Antibody variants against a DUF3139 domain-containing protein

An arginine, long and positively charged, sits in a loop beside the strands of a DUF3139 domain-containing protein, the target of the antibody Fv variants compared here. All structures and binding changes were predicted by a computational model, not observed in an experiment.

Target sequence: MDNKIKVSVLIMLMVLSYLYFFKFHEYEAMKEINRTIVKQGLHRNDILRQTKLKKDRNRDVYYSEIIFKDDVNTVYTYFYSHSRKAVPFQISITSFNSKNKSPKHSSIYDIKKSLLNNDILY

Starting design: VH: QVQLVQSGAEVKKPGSSVKVSCKASGGTLIGYDVSWVRQAPGQGLEYLGWIYPLFDDTKYNEKFKGRVTITADKSTSTAYMELSSLRSEDTAVYYCARGYRSALIIDVDFYWGQGTMVTVSS VL: DVVMTQSPLSLPVTLGQPASISCRSSQSLVDDDGDNLLYWFQQRPGQSPRRLIYKGSNRASGVPDRFSGSGSGTDFTLKISRVEAEDVGVYYCMQELQNPYTFGQGTKLEIK

Computed backbone of the complex, before any changes:
Amino acid sequence: MDNKIKVSVLIMLMVLSYLYFFKFHEYEAMKEINRTIVKQGLHRNDILRQTKLKKDRNRDVYYSEIIFKDDVNTVYTYFYSHSRKAVPFQISITSFNSKNKSPKHSSIYDIKKSLLNNDILY
Amino acid sequence: QVQLVQSGAEVKKPGSSVKVSCKASGGTLIGYDVSWVRQAPGQGLEYLGWIYPLFDDTKYNEKFKGRVTITADKSTSTAYMELSSLRSEDTAVYYCARGYRSALIIDVDFYWGQGTMVTVSS
Amino acid sequence: DVVMTQSPLSLPVTLGQPASISCRSSQSLVDDDGDNLLYWFQQRPGQSPRRLIYKGSNRASGVPDRFSGSGSGTDFTLKISRVEAEDVGVYYCMQELQNPYTFGQGTKLEIK
């Protein structure tokens, strides 16, 4: 078999494997974020706005930002990491309220009350 | 509301190190970027680096060749900037700034500390 | 590094008259979301900087409506429709697209 053809097939397989790896992690991230939203007692119909899943180049995490219909002044950011080095848990939640009010929804992943405030949820 | 309170002025000799603190009062650094910027007397602003305390993720201006180390203590809501191997040209006011980036909310918090004068004299 | 060039560097203005400050970047500041990652800060004499404009054209909370930002890509403008005495200070643009974040040289606004 032609060595040029063998090299081309190997390169194509490496590219496909690389793409599969990223799609798997992206799928896993969305799955775990959605599971966390359900654990908070929320549903898809409660979401007013949501960004596409993004990967943070500098922090090596996936994230999505959400505004809920009953808390329109608060942006919730769901972070997902495959590695616990980046966050204490696979899922971390932060919040930002533009009116400096307490967010309506808390994480069921609260570990320590002294580490949480109105802006940051785990 | 939220205030970034920096440590007091320092006078240092060339070759020594300085560590400036930046404490969030009435708020948190978790879920925010903390940037460090300096301003030599009569000069413009120069970026040193940033930290995202939730993940301990950092990025530096390579101009300083690793002389800058930025850290944070999440439990005290305090960020630190250490500059080593001080030179006379490092004489400047050092500022911390807390920012929040969101694709869903355009008007996000951006607060500056009061500044810390560091004087390097032989 | 992204080079940020401000013009003019010194801007004497008569009270009540408009002022315009230009900022040009060495490369486009548009991010993956289509936002211009350019910011305008004001530094009054003896004070810390404060944010005026974020993402090119958005006025920060508490900033008077006489301040406006415009532009896209590489060319940005800060305008003050009527200069007041409290507007004296130095104005900086900053890009936040690429590390290291970089500032323009500053424009010193003074009252004639």

Antibody residues are marked VH or VL and numbered sequentially along each chain. Each design was built on the current lead, the best so far, and compared with it.

The first design changed VH Asp57 to Ser in CDR-H2. The aspartate's contacts were unknown, because the starting antibody could not be placed reliably. The variant was predicted to outperform the start and became the current lead. The serine lightly brushed target Asn58 and Arg59, too little contact to explain the gain.

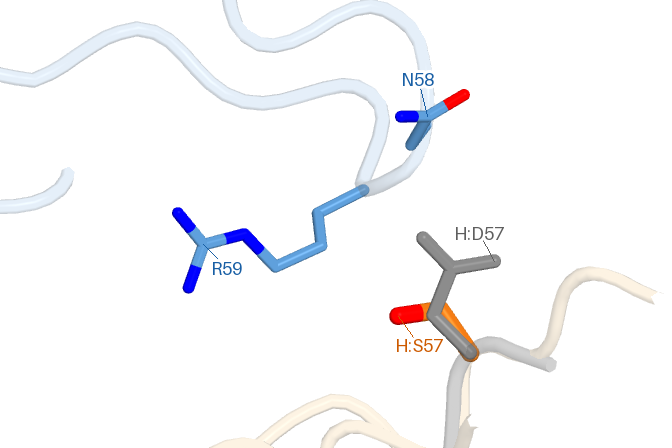
VH Asp57 to Ser near target Asn58 and Arg59, with the old side chain gray, the new one orange and target residues blue. The close-ups each come from a single predicted structure, whose polar contacts are dashed; only those that persist from model to model count as bonds in the text.

In CDR-H3, VH Tyr100 to His replaced a ring that hydrogen-bonded to target Thr77 and rested against target Phe96. All told, modelled binding was about the same, and the tyrosine stayed. Histidine only grazed Thr77, but new contacts from VH Lys59 to target Asn58 and from VH Val108 to Phe96 may have compensated.

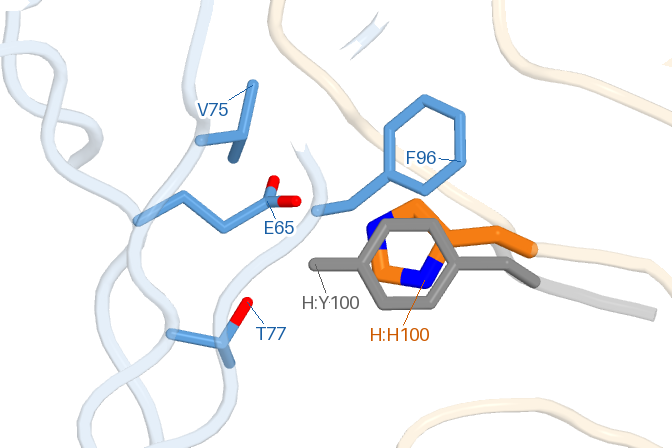
VH Tyr100 to His, with target Glu65, Val75, Thr77 and Phe96.

VH Asp33 to Tyr altered a CDR-H1 residue that just reached target Arg59. Predicted recognition of the target was far better, making this the current lead. The tyrosine both hydrogen-bonded to Arg59 and lay against it, although VH Tyr100 lost its bond to target Thr77. A broad ring with a polar tip probably suited this arginine better than a short acid that scarcely met it.

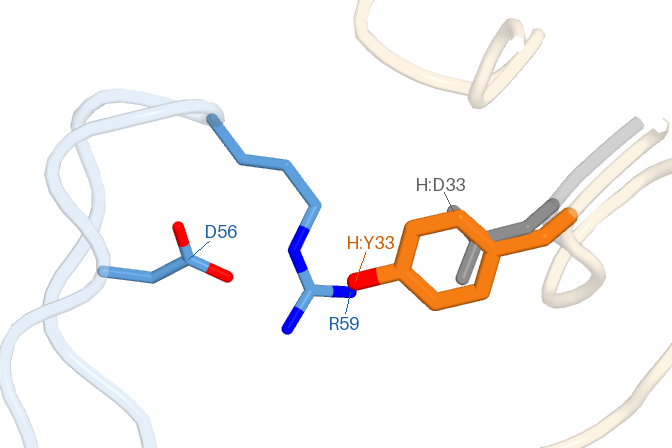
VH Asp33 to Tyr, with target Asp56 and Arg59.

Next door, VH Tyr32 to Leu exchanged a side chain that leaned on target Phe96. Computed binding deteriorated versus the current lead. Leucine still met Phe96, so the contacts gave no clear explanation, though an aromatic partner may fit that ring better.

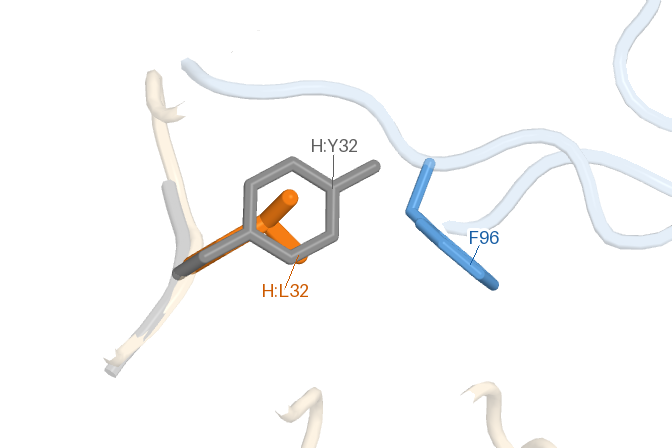
VH Tyr32 to Leu, with target Phe96.

VH Tyr33 to Ser revisited the residue that bonded to and lay along target Arg59. This variant was expected to bind far more loosely. Serine made no lasting target contact, suggesting that a hydroxyl was of little use here without the ring's reach and surface.

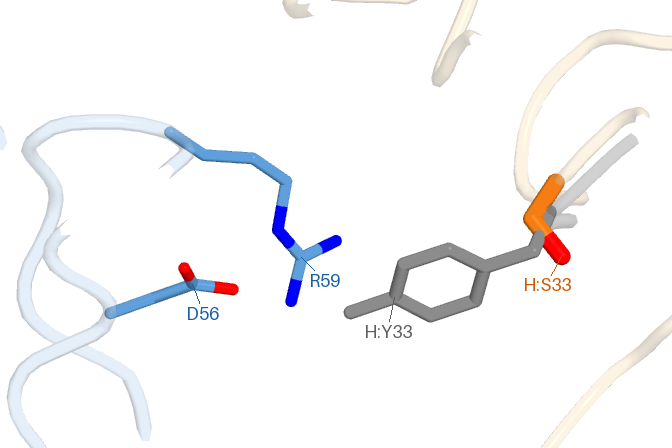
VH Tyr33 to Ser, with target Asp56 and Arg59.

In CDR-H2, VH Leu54 to Trp enlarged a residue that skimmed target Phe79 and Thr94. The current lead remained by far the better predicted binder. Tryptophan hydrogen-bonded to target Ser92 and pressed against target Ser92, Thr94 and Ile108, and VH Tyr100 regained its bond to target Thr77. However, VH Tyr33 no longer packed against target Arg59. The added bulk may have disturbed a contact worth more than those it created.

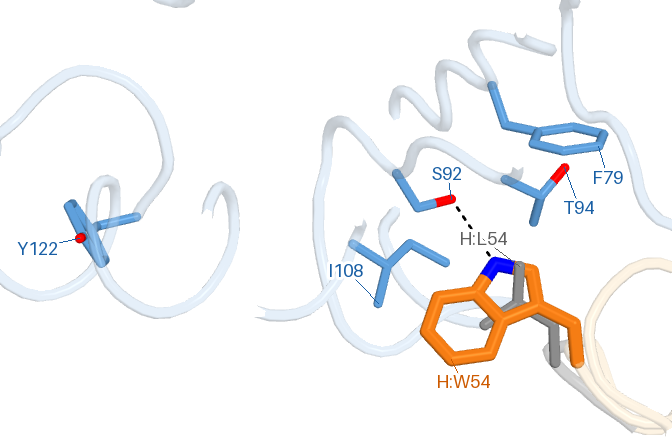
VH Leu54 to Trp, with target Phe79, Ser92, Thr94, Ile108 and Tyr122.

VH Tyr100 to Trp changed the ring resting on target Phe96. Overall, the variant was modelled to bind much more weakly. Tryptophan kept Phe96 and reached target Val75, but the backbone hydrogen bond between VH Leu104 and target Arg49 disappeared. Since histidine had been tolerated, the larger double ring probably shifted the loop.

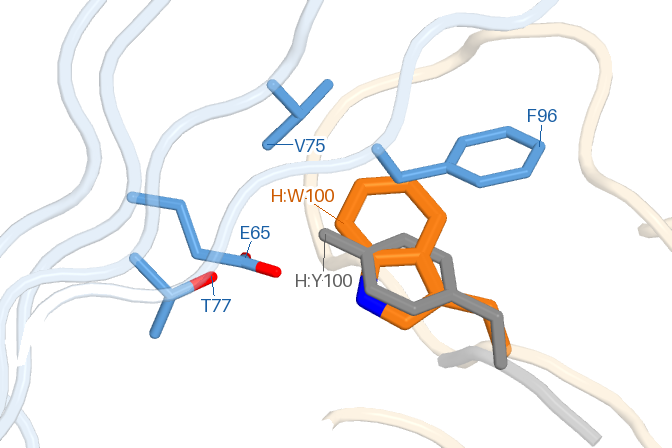
VH Tyr100 to Trp, with target Glu65, Val75, Thr77 and Phe96.

VH Leu104 to Ile reshaped a residue that, besides that backbone bond, nestled among target Arg49, Thr51, Glu65, Ile66 and Ile67. Predicted recognition was poorer. Isoleucine lost the bond and Ile66 while picking up target Val75. Elsewhere, VH Tyr100 bonded to target Thr77 and VH Ile106 met target Ser98. Branching closer to the backbone may have fitted this patch less well.

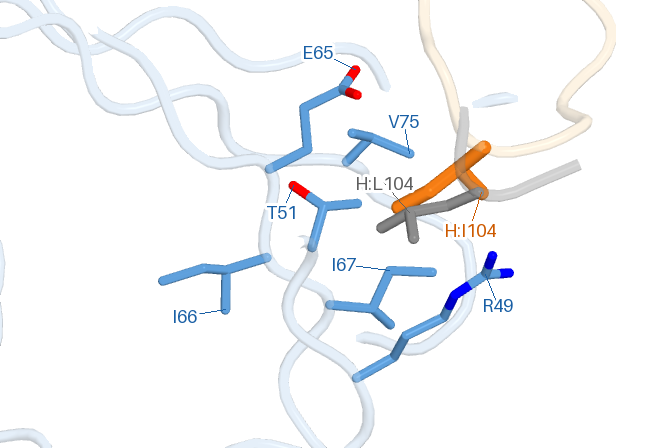
VH Leu104 to Ile, with target Arg49, Thr51, Glu65, Ile66, Ile67 and Val75.

VH Trp50 to His swapped a CDR-H2 ring lying against target Asn58. Computed binding fell sharply relative to the current lead. Histidine found no stable target contact, and the backbone bond between VH Leu104 and target Arg49 was lost. The smaller ring apparently could not span the gap.

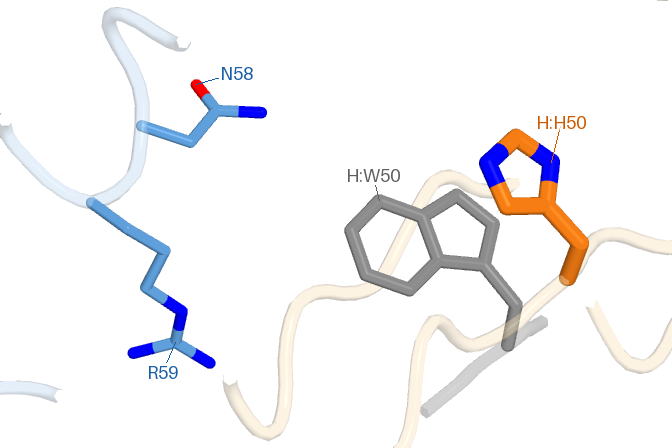
VH Trp50 to His, with target Asn58 and Arg59.

VH Phe55 to Leu replaced a ring touching target Arg59, Val61, Phe79, Val87 and Ser92. The variant was expected to hold the target far more loosely. Leucine retained only Val61 and Phe79, while VH Tyr33 let go of Arg59 and VH Trp50 of target Asn58. In exchange, VH Leu54 met target Thr94 and VH Asp56 gained a backbone hydrogen bond with Arg59. The phenylalanine probably helped seat its neighbours against the target loop.

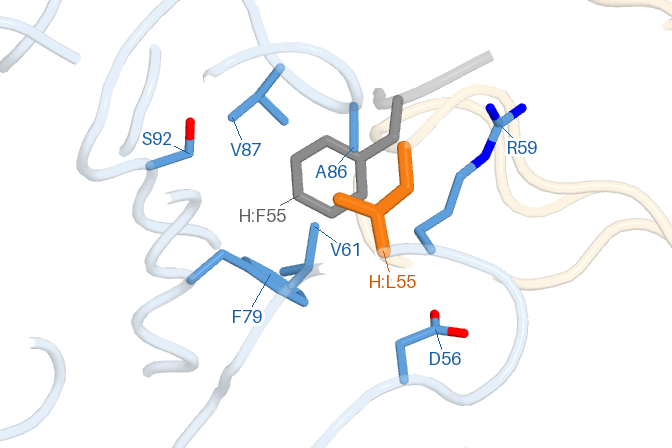
VH Phe55 to Leu, with target residues including Arg59, Val61, Phe79, Val87 and Ser92.

VH Tyr52 to Ser shortened a side chain set against target Arg59 and Phe79. The current lead was predicted to be much the better binder. Serine touched and hydrogen-bonded to Arg59 but missed Phe79. VH Tyr100 regained its bond to target Thr77, while VH Leu104 lost its bond to target Arg49. The new hydrogen bonds seemingly could not replace the ring's packing.

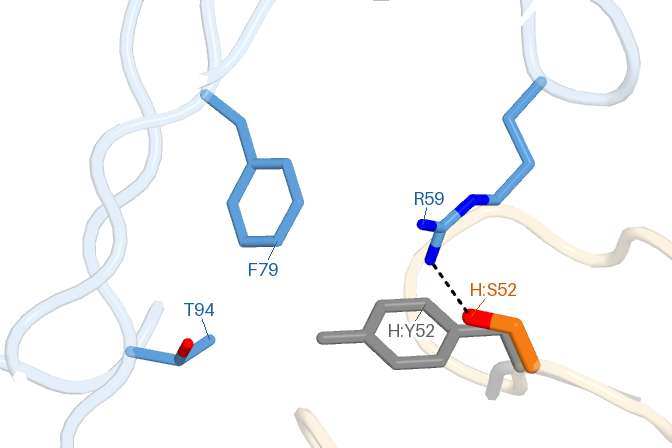
VH Tyr52 to Ser, with target Arg59, Phe79 and Thr94.

VH Tyr52 to Phe removed just the hydroxyl from that ring beside target Arg59 and Phe79. All told, modelled binding was weaker, though the drop was smaller than with serine. Phenylalanine kept the same partners, leaving the hydroxyl's apparent value unexplained.

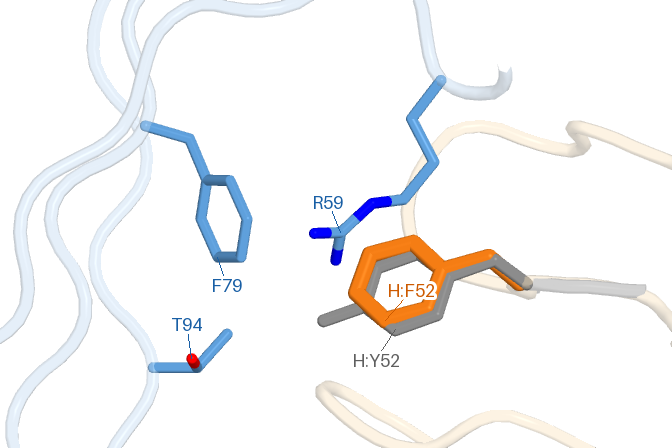
VH Tyr52 to Phe, with target Arg59, Phe79 and Thr94.

Another design combined VH Gly31 to Leu, VH Tyr52 to Phe and VH Asp107 to Tyr. On the target, the glycine had grazed Thr94, the tyrosine had packed against Arg59 and Phe79, and the aspartate had brushed Phe96 and Ser98. Predicted recognition was poorer. VH Leu31 now rested on Thr94 and VH Tyr107 on Phe96, while VH Phe52 kept the tyrosine's partners. The mutation at VH 52 was unfavourable alone and could account for the loss, but the others' separate effects remained unknown.

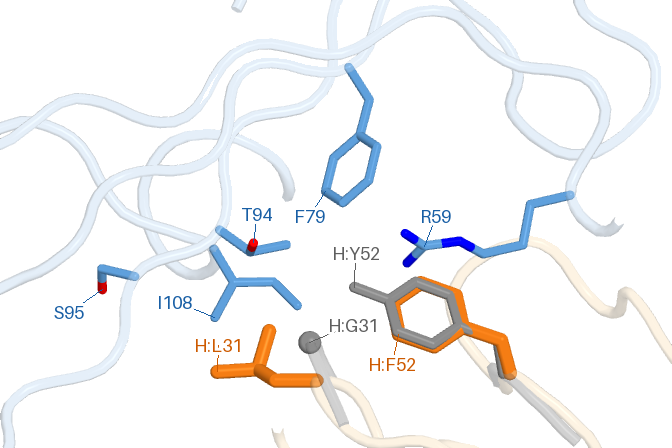
VH Tyr52 to Phe and VH Gly31 to Leu, with target Arg59, Phe79, Thr94, Ser95 and Ile108.

VH Lys59 to Asn, VH Gly99 to Arg and VH Ala103 to Lys also came together. The lysine had skimmed target Asn58, the glycine had no lasting target contact, and the alanine had a backbone hydrogen bond with target Glu65. The variant was predicted to bind more tightly and became the current lead. Contacts at the mutated positions were unchanged, but VH Tyr100 gained hydrogen bonds to target Thr77 and Thr94 and packing against target Ser95. CDR-H3 may have settled differently, though no single mutation could be credited.

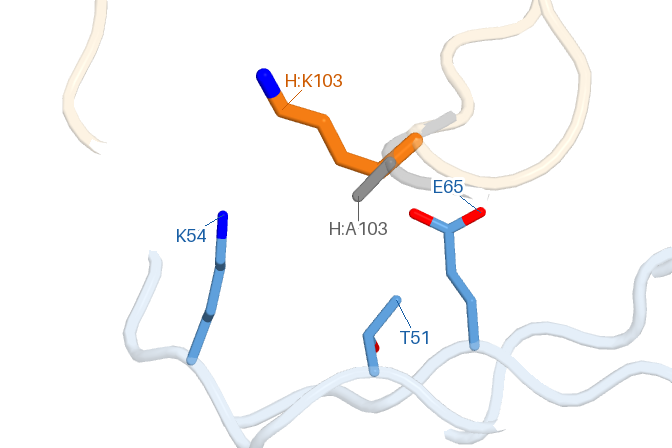
VH Ala103 to Lys, with target Thr51, Lys54 and Glu65.

That design was the best overall, carrying VH Tyr33, Ser57, Asn59, Arg99 and Lys103. It was predicted to bind far better than the start, with moderate confidence in its interface.

Final design: VH: QVQLVQSGAEVKKPGSSVKVSCKASGGTLIGYYVSWVRQAPGQGLEYLGWIYPLFDSTNYNEKFKGRVTITADKSTSTAYMELSSLRSEDTAVYYCARRYRSKLIIDVDFYWGQGTMVTVSS VL: DVVMTQSPLSLPVTLGQPASISCRSSQSLVDDDGDNLLYWFQQRPGQSPRRLIYKGSNRASGVPDRFSGSGSGTDFTLKISRVEAEDVGVYYCMQELQNPYTFGQGTKLEIK

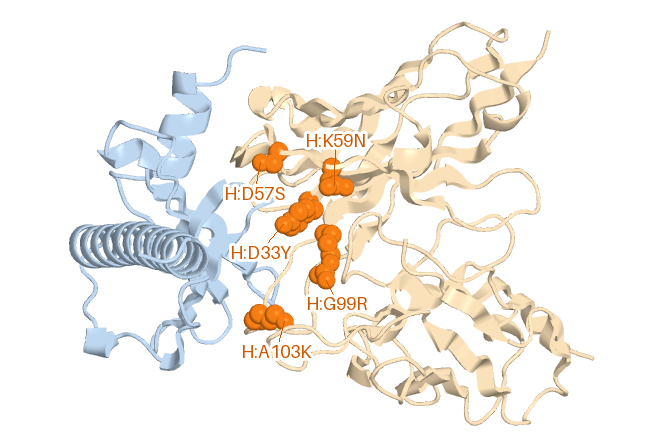
The whole final complex, with the target pale blue, the antibody pale orange and side chains that differ from the start as orange spheres.

The predictions favoured aromatic side chains around target Asn58, Arg59 and Phe79: tryptophan at VH 50, tyrosines at VH 33 and 52, and phenylalanine at VH 55, with serine preferred to aspartate at nearby VH 57. Target Phe96 was best served by VH Tyr32 and a single ring at VH 100, alongside VH Val108 and Asp109. Leucine at VH 104 suited the patch around target Ile66 and Ile67. Polar contacts completed the modelled interface, with VH Ser102 and Lys103 hydrogen-bonding to target Glu65 and VL Asp33 forming a salt bridge with target Lys54. The predictions argued against shrinking the CDR-H1 and CDR-H2 aromatics, placing tryptophan at VH 54 or 100, or using isoleucine at VH 104, even where such changes brought new contacts.